# Minibinder substitutions against a bacterial transporter protein

The target is a bacterial branched-chain amino acid ATP-binding cassette transporter C-terminal domain-containing protein.

Target sequence: MGIGRAFQIVQLLEELSTLENVIIGAFVNIESIYKAKEKALAMLDFIGLYNKRNYMVGELTIADKKLLEMARALATNPKLLMLDEVMAGLTPVEFNEIVKKIKEINKTGVTIMLIEHIMQVVMAVSDRIIVLDKGAKIADGPPEEIVKNKKVIKAYLGSDENVRG

Starting binder: REEEIREQIQEVTREIVEEVEEVLEENGYGDLNEEEIEEILEEASEFLEEKFRRLFERAEDSGDPGEILKVIFFKTRRPPRQ

In silico complex, binder last:
Amino acid sequence: MGIGRAFQIVQLLEELSTLENVIIGAFVNIESIYKAKEKALAMLDFIGLYNKRNYMVGELTIADKKLLEMARALATNPKLLMLDEVMAGLTPVEFNEIVKKIKEINKTGVTIMLIEHIMQVVMAVSDRIIVLDKGAKIADGPPEEIVKNKKVIKAYLGSDENVRG
Amino acid sequence: REEEIREQIQEVTREIVEEVEEVLEENGYGDLNEEEIEEILEEASEFLEEKFRRLFERAEDSGDPGEILKVIFFKTRRPPRQ
Repeated sequence: MGIGRAFQIVQLLEELSTLENVIIGAFVNIESIYKAKEKALAMLDFIGLYNKRNYMVGELTIADKKLLEMARALATNPKLLMLDEVMAGLTPVEFNEIVKKIKEINKTGVTIMLIEHIMQVVMAVSDRIIVLDKGAKIADGPPEEIVKNKKVIKAYLGSDENVRG
Repeated sequence: REEEIREQIQEVTREIVEEVEEVLEENGYGDLNEEEIEEILEEASEFLEEKFRRLFERAEDSGDPGEILKVIFFKTRRPPRQ
């Protein structure tokens, strides 16, 4: 049986601690409670939440909850990690921390697919960008091409400006 | 109208899943067999269809077309030359 892992961002279990949420992710591929806990602690350390391992989810900030979701997904040892608007509700400082973690995760060899609407974030982390507007693909390319794309600029500004053409 | 939206979701989803497959091939499948690869792609397809369906529903309810402007990032970066 293949155990390919594509997407593991799931809603956190509010009735469980930070550590317990990650242990559940580790159980996807690990049958030993001792090994699953060991994996979970390593993922919490990697993501920067080790000191909050005993916090209940309700005690975490929004940014910490996003990091916890990523740690739980990583505990499954994914080949593809799919992130769904993980920047929602975050301050600019918190954006930078999440961007940093996304890059660290990618460096471990995990392919990442990110759905976001905040262009600054996408430009900071992406190697290839597909832009959807009203359900249609309007651009596909590397960040340096996307930032110049007139359809993309128009979609974000709501106007077609050719003054600098 | 619902039929047109469903077709758009399916078409965009197919295109993105094809890109995911290409990225996984570029990085090497490692020890994955064809069945495991198909499972990853199917999970990606289900995720995308569900997400896009929700996004279209939010855009329709809000009347704000900007809410369906989405950007999809992916890739394991190849290491720089050593």

All structures and binding effects here are computed predictions that only experiments could confirm.

## Step 1: V23->L + A44->V + V71->I

In the binder's helices, V23 rests on target T111 and A44 grazes L80 and M82. Strand residue V71 pairs its backbone with target E116 and touches V122 and I129.

Predicted affinity is essentially unchanged, so the starting design remains the incumbent. L23 keeps target T111, and V44 reaches M82 and M113. I71 meets target M113 and I130, previously its neighbour's partners, suggesting that the strand slips without benefit.

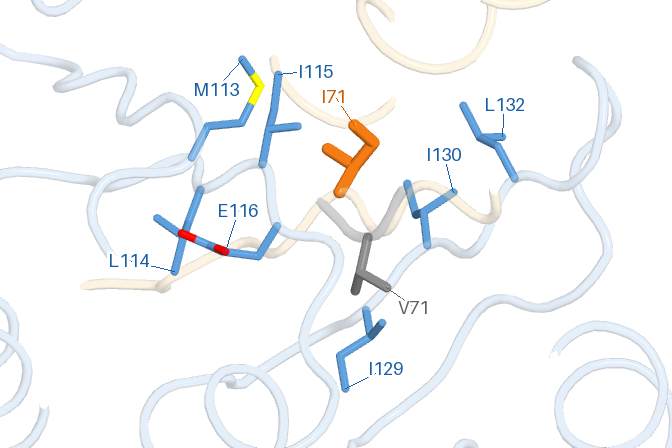
V71->I near target M113, E116 and I130, with the old side chain gray, the new one orange and target residues blue. Dashes in these pictures mark polar contacts in a single prediction; only those that persist from model to model count as bonds in the text.

## Step 2: G66->S + I68->L

In the binder loop before the strand, G66 has no lasting partner and I68 skims target residues 132–135.

The variant is predicted to bind about as tightly and is set aside. S66 brushes target S159, while L68 packs and hydrogen-bonds with K134. Contacts lost along the binder's first helix may cancel these gains.

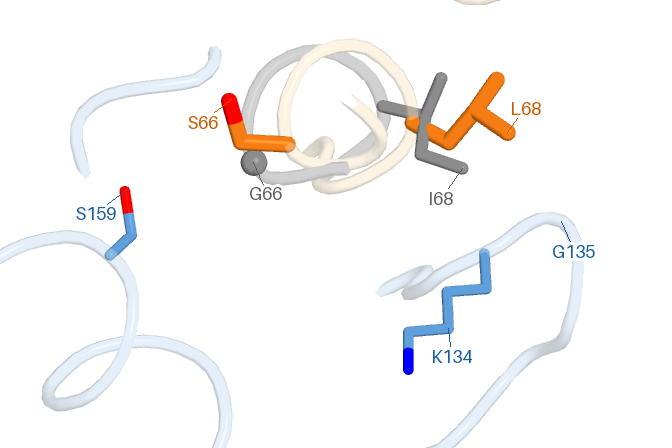
G66->S + I68->L beside target K134, G135 and S159.

## Step 3: I16->V + I40->K + L69->A

Binder I16, in the first helix, lightly touches target M113 and I130. Second-helix I40 sits against target G4, A6, K79 and L80, and loop residue L69 against Y156.

Predicted affinity decreases, and the incumbent stays. The modelled placement is too uncertain to assign new contacts. Lysine near target K79 could be repelled, and the smaller side chains could lose packing, but both ideas are conjecture.

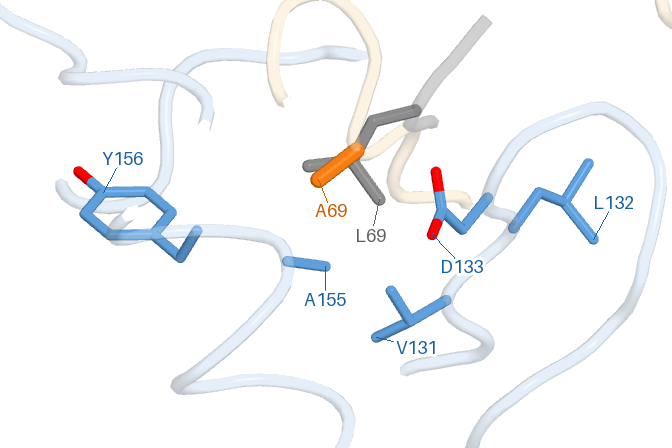
L69->A with target V131, A155 and Y156.

## Step 4: K51->S + V71->F

Second-helix K51 forms salt bridges with target D84 and E85 and touches I115. Binder V71 lies against target V122 and I129.

No clear change in predicted affinity results, and neither substitution is kept. S51 hydrogen-bonds to target D84, which also gains a salt bridge from binder R54. F71 settles on target I115 and L132. The new contacts may merely compensate for those lost.

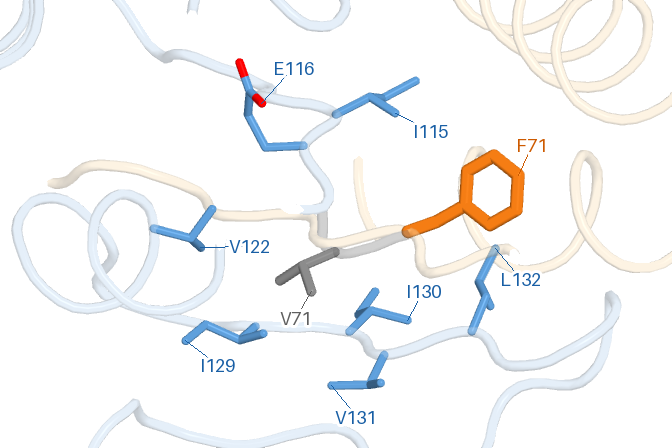
V71->F among target I115, V122, I129 and L132.

## Step 5: L48->F + T76->I

Binder L48, in the second helix, contacts target M113. Just past the strand, T76 grazes target N106 and T111.

This is a poorer predicted binder and is dropped. F48 spreads across target M82, M113 and I115, and I76 rests on N106. Binder F47 loses target M113, so the added ring may crowd its neighbour.

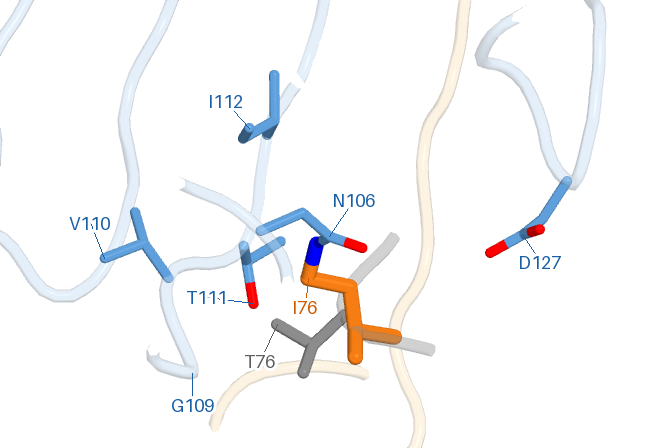
T76->I near target N106, T111 and D127.

## Step 6: L69->F + K75->I

Binder L69 leans on target Y156. At the strand's end, K75 hydrogen-bonds through its backbone to target N106 and I112.

Predicted affinity increases, making this the incumbent. F69 touches target G135, and the I75 backbone pairs with D127 and R128. The binder's first helix also gains packing on target G135 and K137. The strand appears to realign, perhaps helped by isoleucine's preference for extended backbones, though neither substitution is tested alone.

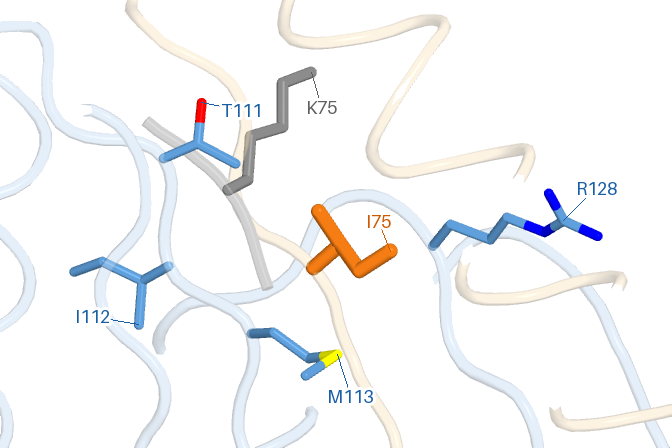
K75->I near target I112, M113 and R128, with the old binder overlaid on the new pose.

## Step 7: V12->E + F69->Y

First-helix V12 packs against target L132 and K137, while binder F69 contacts target G135.

The variant is predicted to bind more weakly, so the step 6 design stays. E12 hydrogen-bonds to the target K137 backbone, Y69 moves onto L132, and binder I5 loses target G135. Stripping water from a carboxylate beside leucine may cost more than the hydrogen bond returns.

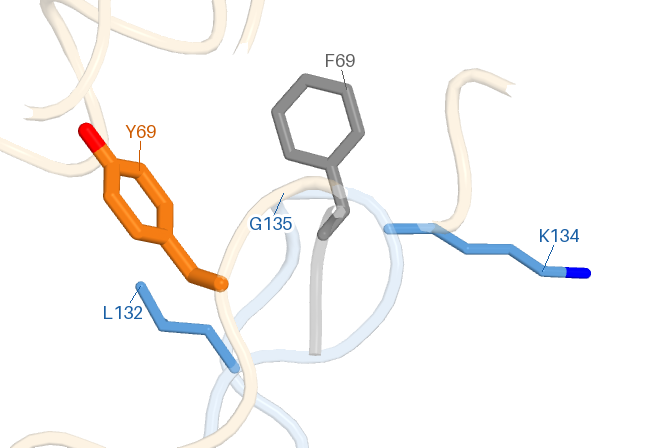
F69->Y beside target L132, K134 and G135.

## Step 8: I68->L + V71->F + F73->A

Binder I68 has no stable contact. V71 makes backbone hydrogen bonds to target L132 and Y156, while F73 pairs with target I130 and covers I115 and L132.

The result is a better predicted binder and becomes the incumbent. L68 touches target K134. F71 pairs with target E116 and nestles among H117, I118, M119, V122, I129, V131 and Y156, while A73 pairs with L114 and touches V122.

Alternate strand residues point the same way, so alanine at 73 plausibly leaves room for the ring in this largely hydrophobic pocket. F71 misses the pocket in step 4, suggesting that its value depends on the surrounding sequence.

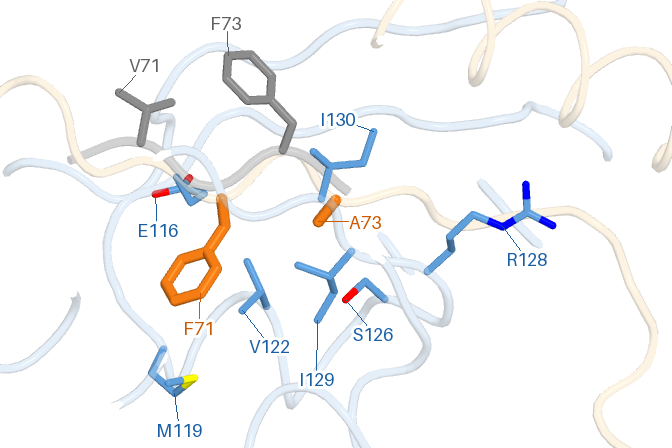
V71->F + F73->A near target E116, M119, V122 and I129, with the old binder overlaid on the new pose.

## Step 9: Q8->R + F69->L

First-helix Q8 hydrogen-bonds to the target backbone at K134 and G135. Binder F69 now lies against target V131, D133, A155, Y156 and S159.

Predicted affinity decreases, and both substitutions are discarded. R8 keeps the bond to target K134 but loses that to G135, and L69 no longer reaches V131 or S159. Either loss could contribute.

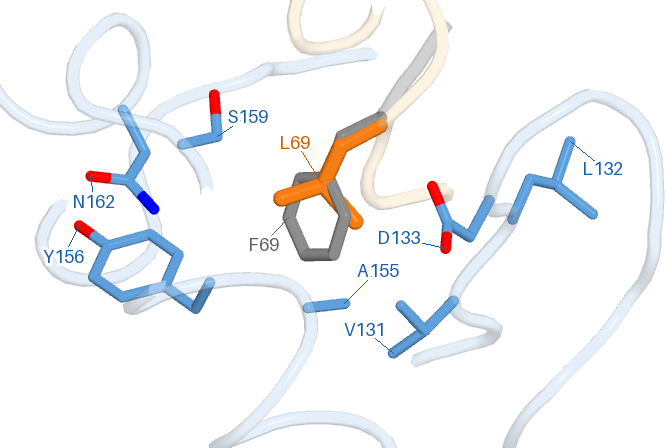
F69->L among target V131, D133, Y156 and S159.

## Step 10: Q8->A + E36->D + L48->Y

Binder Q8 bonds to target K134 and G135. In the second helix, E36 skims target M1 and I3, and L48 contacts M113.

This combination is predicted to bind far more weakly and is rejected. A8 loses the hydrogen bonds, D36 grazes target R5, and Y48 spans M82, M113 and I115. Binder I40 loses target G4 and L80. As in step 5, a ring at 48 may disturb helix packing, here possibly compounded by removing glutamine.

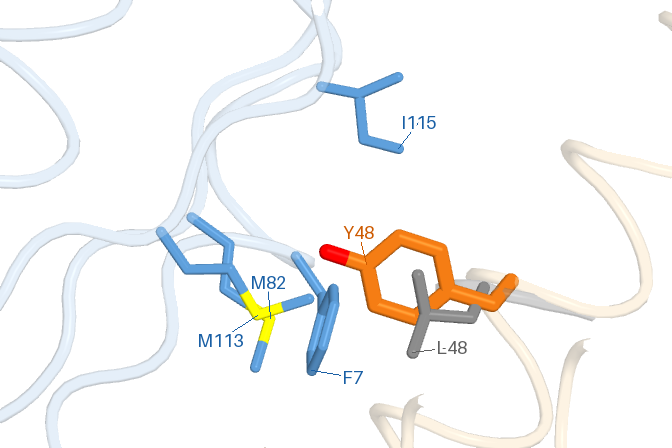
L48->Y with target M82, M113 and I115.

## Step 11: G66->S + I72->V + T76->E

Binder G66 brushes target S159. Strand residue I72 pairs with target I130 and touches M113, I115 and L132, while T76 hydrogen-bonds to D127.

The design is predicted to bind more tightly and takes over as incumbent. S66 rests on target S159, and V72 retains its predecessor's contacts except I115. E76 forms backbone hydrogen bonds to target N106 and D127 and a salt bridge with R128. These may outweigh repulsion from D127, although the contributions of the three substitutions cannot be separated.

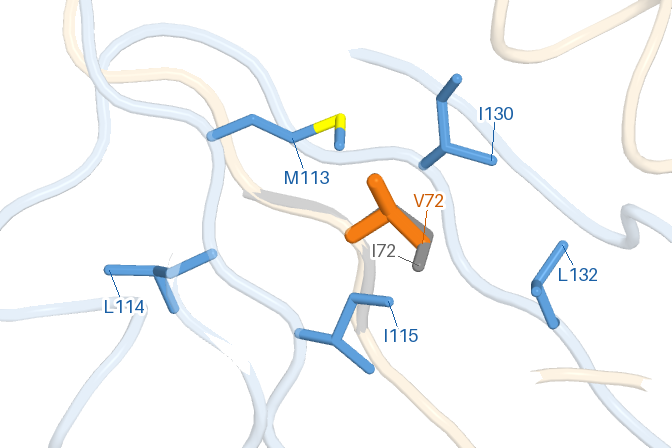
I72->V beside target M113, I115, I130 and L132.

## Step 12: E36->D + L55->R

Both second-helix residues make only glancing contact, E36 with target I3 and L55 with target E85.

A poorer predicted binder results, leaving the incumbent in place. D36 has no steady partner. R55 forms salt bridges with target D84 and E85, but binder K51 loses its bridge to E85, suggesting competition for the same acidic patch.

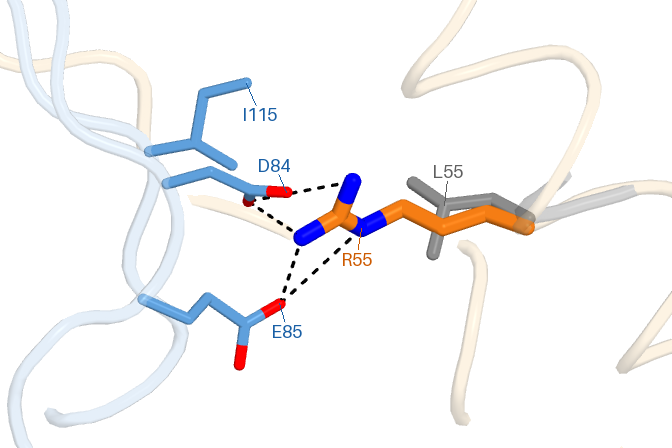
L55->R near target D84, E85 and I115.

## Step 13: E15->V + F69->L

First-helix E15 just reaches target K137, and binder F69 covers the target patch around V131 and Y156.

Predicted affinity decreases, so the pair is not carried forward. V15 packs against target K137, while L69 again loses V131 and S159. The parallel with step 9 suggests that leucine underfills this site.

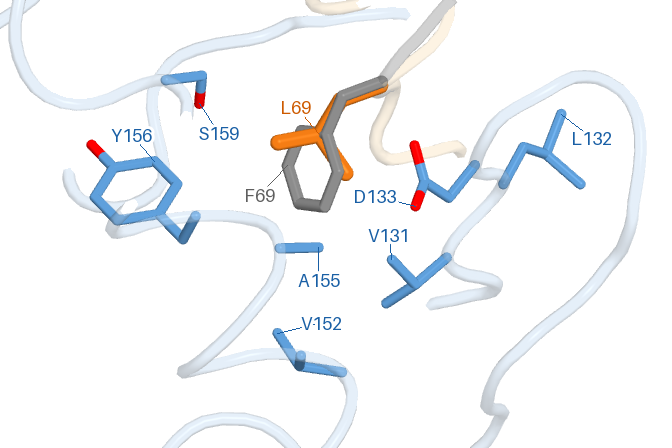
F69->L with target V131, A155, Y156 and S159.

## Step 14: P65->E + R77->V

In the binder loops flanking the strand, P65 lacks a stable partner and R77 hydrogen-bonds to the backbone of target G109.

Predicted affinity holds roughly level, and the incumbent stands. E65 forms a salt bridge with target K134, and V77 packs along G109, V110 and T111. Such peripheral gains may only balance the lost hydrogen bond and proline's rigidity.

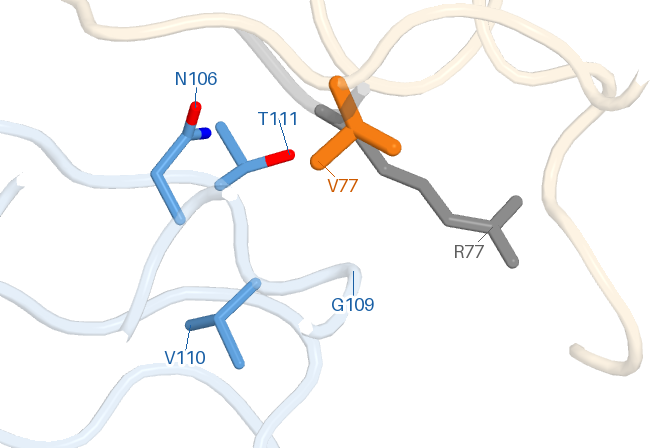
R77->V beside target G109, V110 and T111.

## Step 15: E19->A + E36->D + L55->R

First-helix E19 forms a salt bridge with target R128 and touches I130. Binder E36 and L55 graze target I3 and E85, respectively.

The variant is a comparable predicted binder and is not adopted. A19 scarcely reaches its old partners, while D36 and R55 behave as in step 12. Adding E19->A thus seems to offset that step's penalty, for reasons the contacts do not explain.

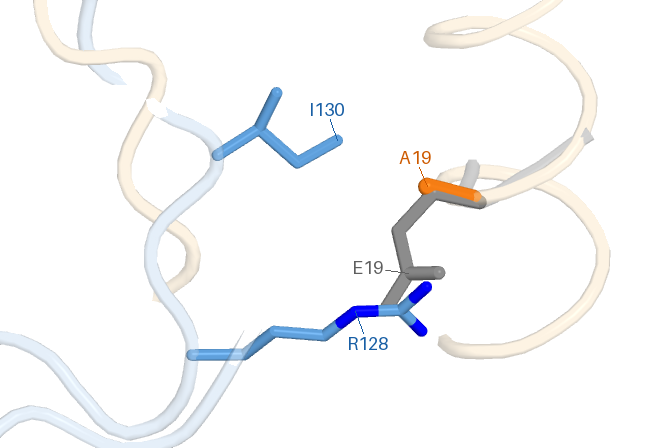
E19->A near target R128 and I130.

## The final design and what the predictions favor

The step 11 design is the best overall and is predicted to bind far more tightly than the start. It carries G66->S + I68->L + L69->F + V71->F + I72->V + F73->A + K75->I + T76->E.

Final binder: REEEIREQIQEVTREIVEEVEEVLEENGYGDLNEEEIEEILEEASEFLEEKFRRLFERAEDSGDPSELFKFVAFIERRPPRQ

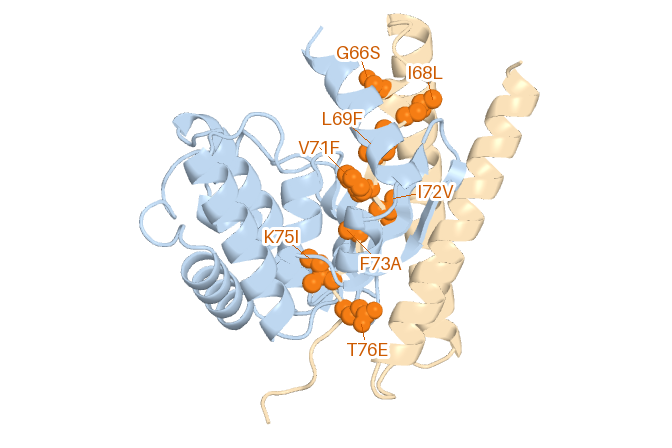
The final complex, with the target pale blue, the binder pale orange and substituted side chains as orange spheres.

The predictions favor a binder strand at 70–75 that pairs with target I112–E116 on one edge and D127–L132 on the other. Its preferred combination has phenylalanines at 69 and 71 around target Y156, a small residue at 73, branched hydrophobics at 72 and 75, and glutamate at 76 near target R128.

In the helices, the favored design retains Q8 for hydrogen bonding, nonpolar V12, I40, F47 and L48 for packing, and K51 against target D84 and E85. Predicted affinity decreases in combinations with an aromatic at 48, a charge at 12 or 40, a replacement for Q8 or a smaller side chain at 69, so these are best avoided.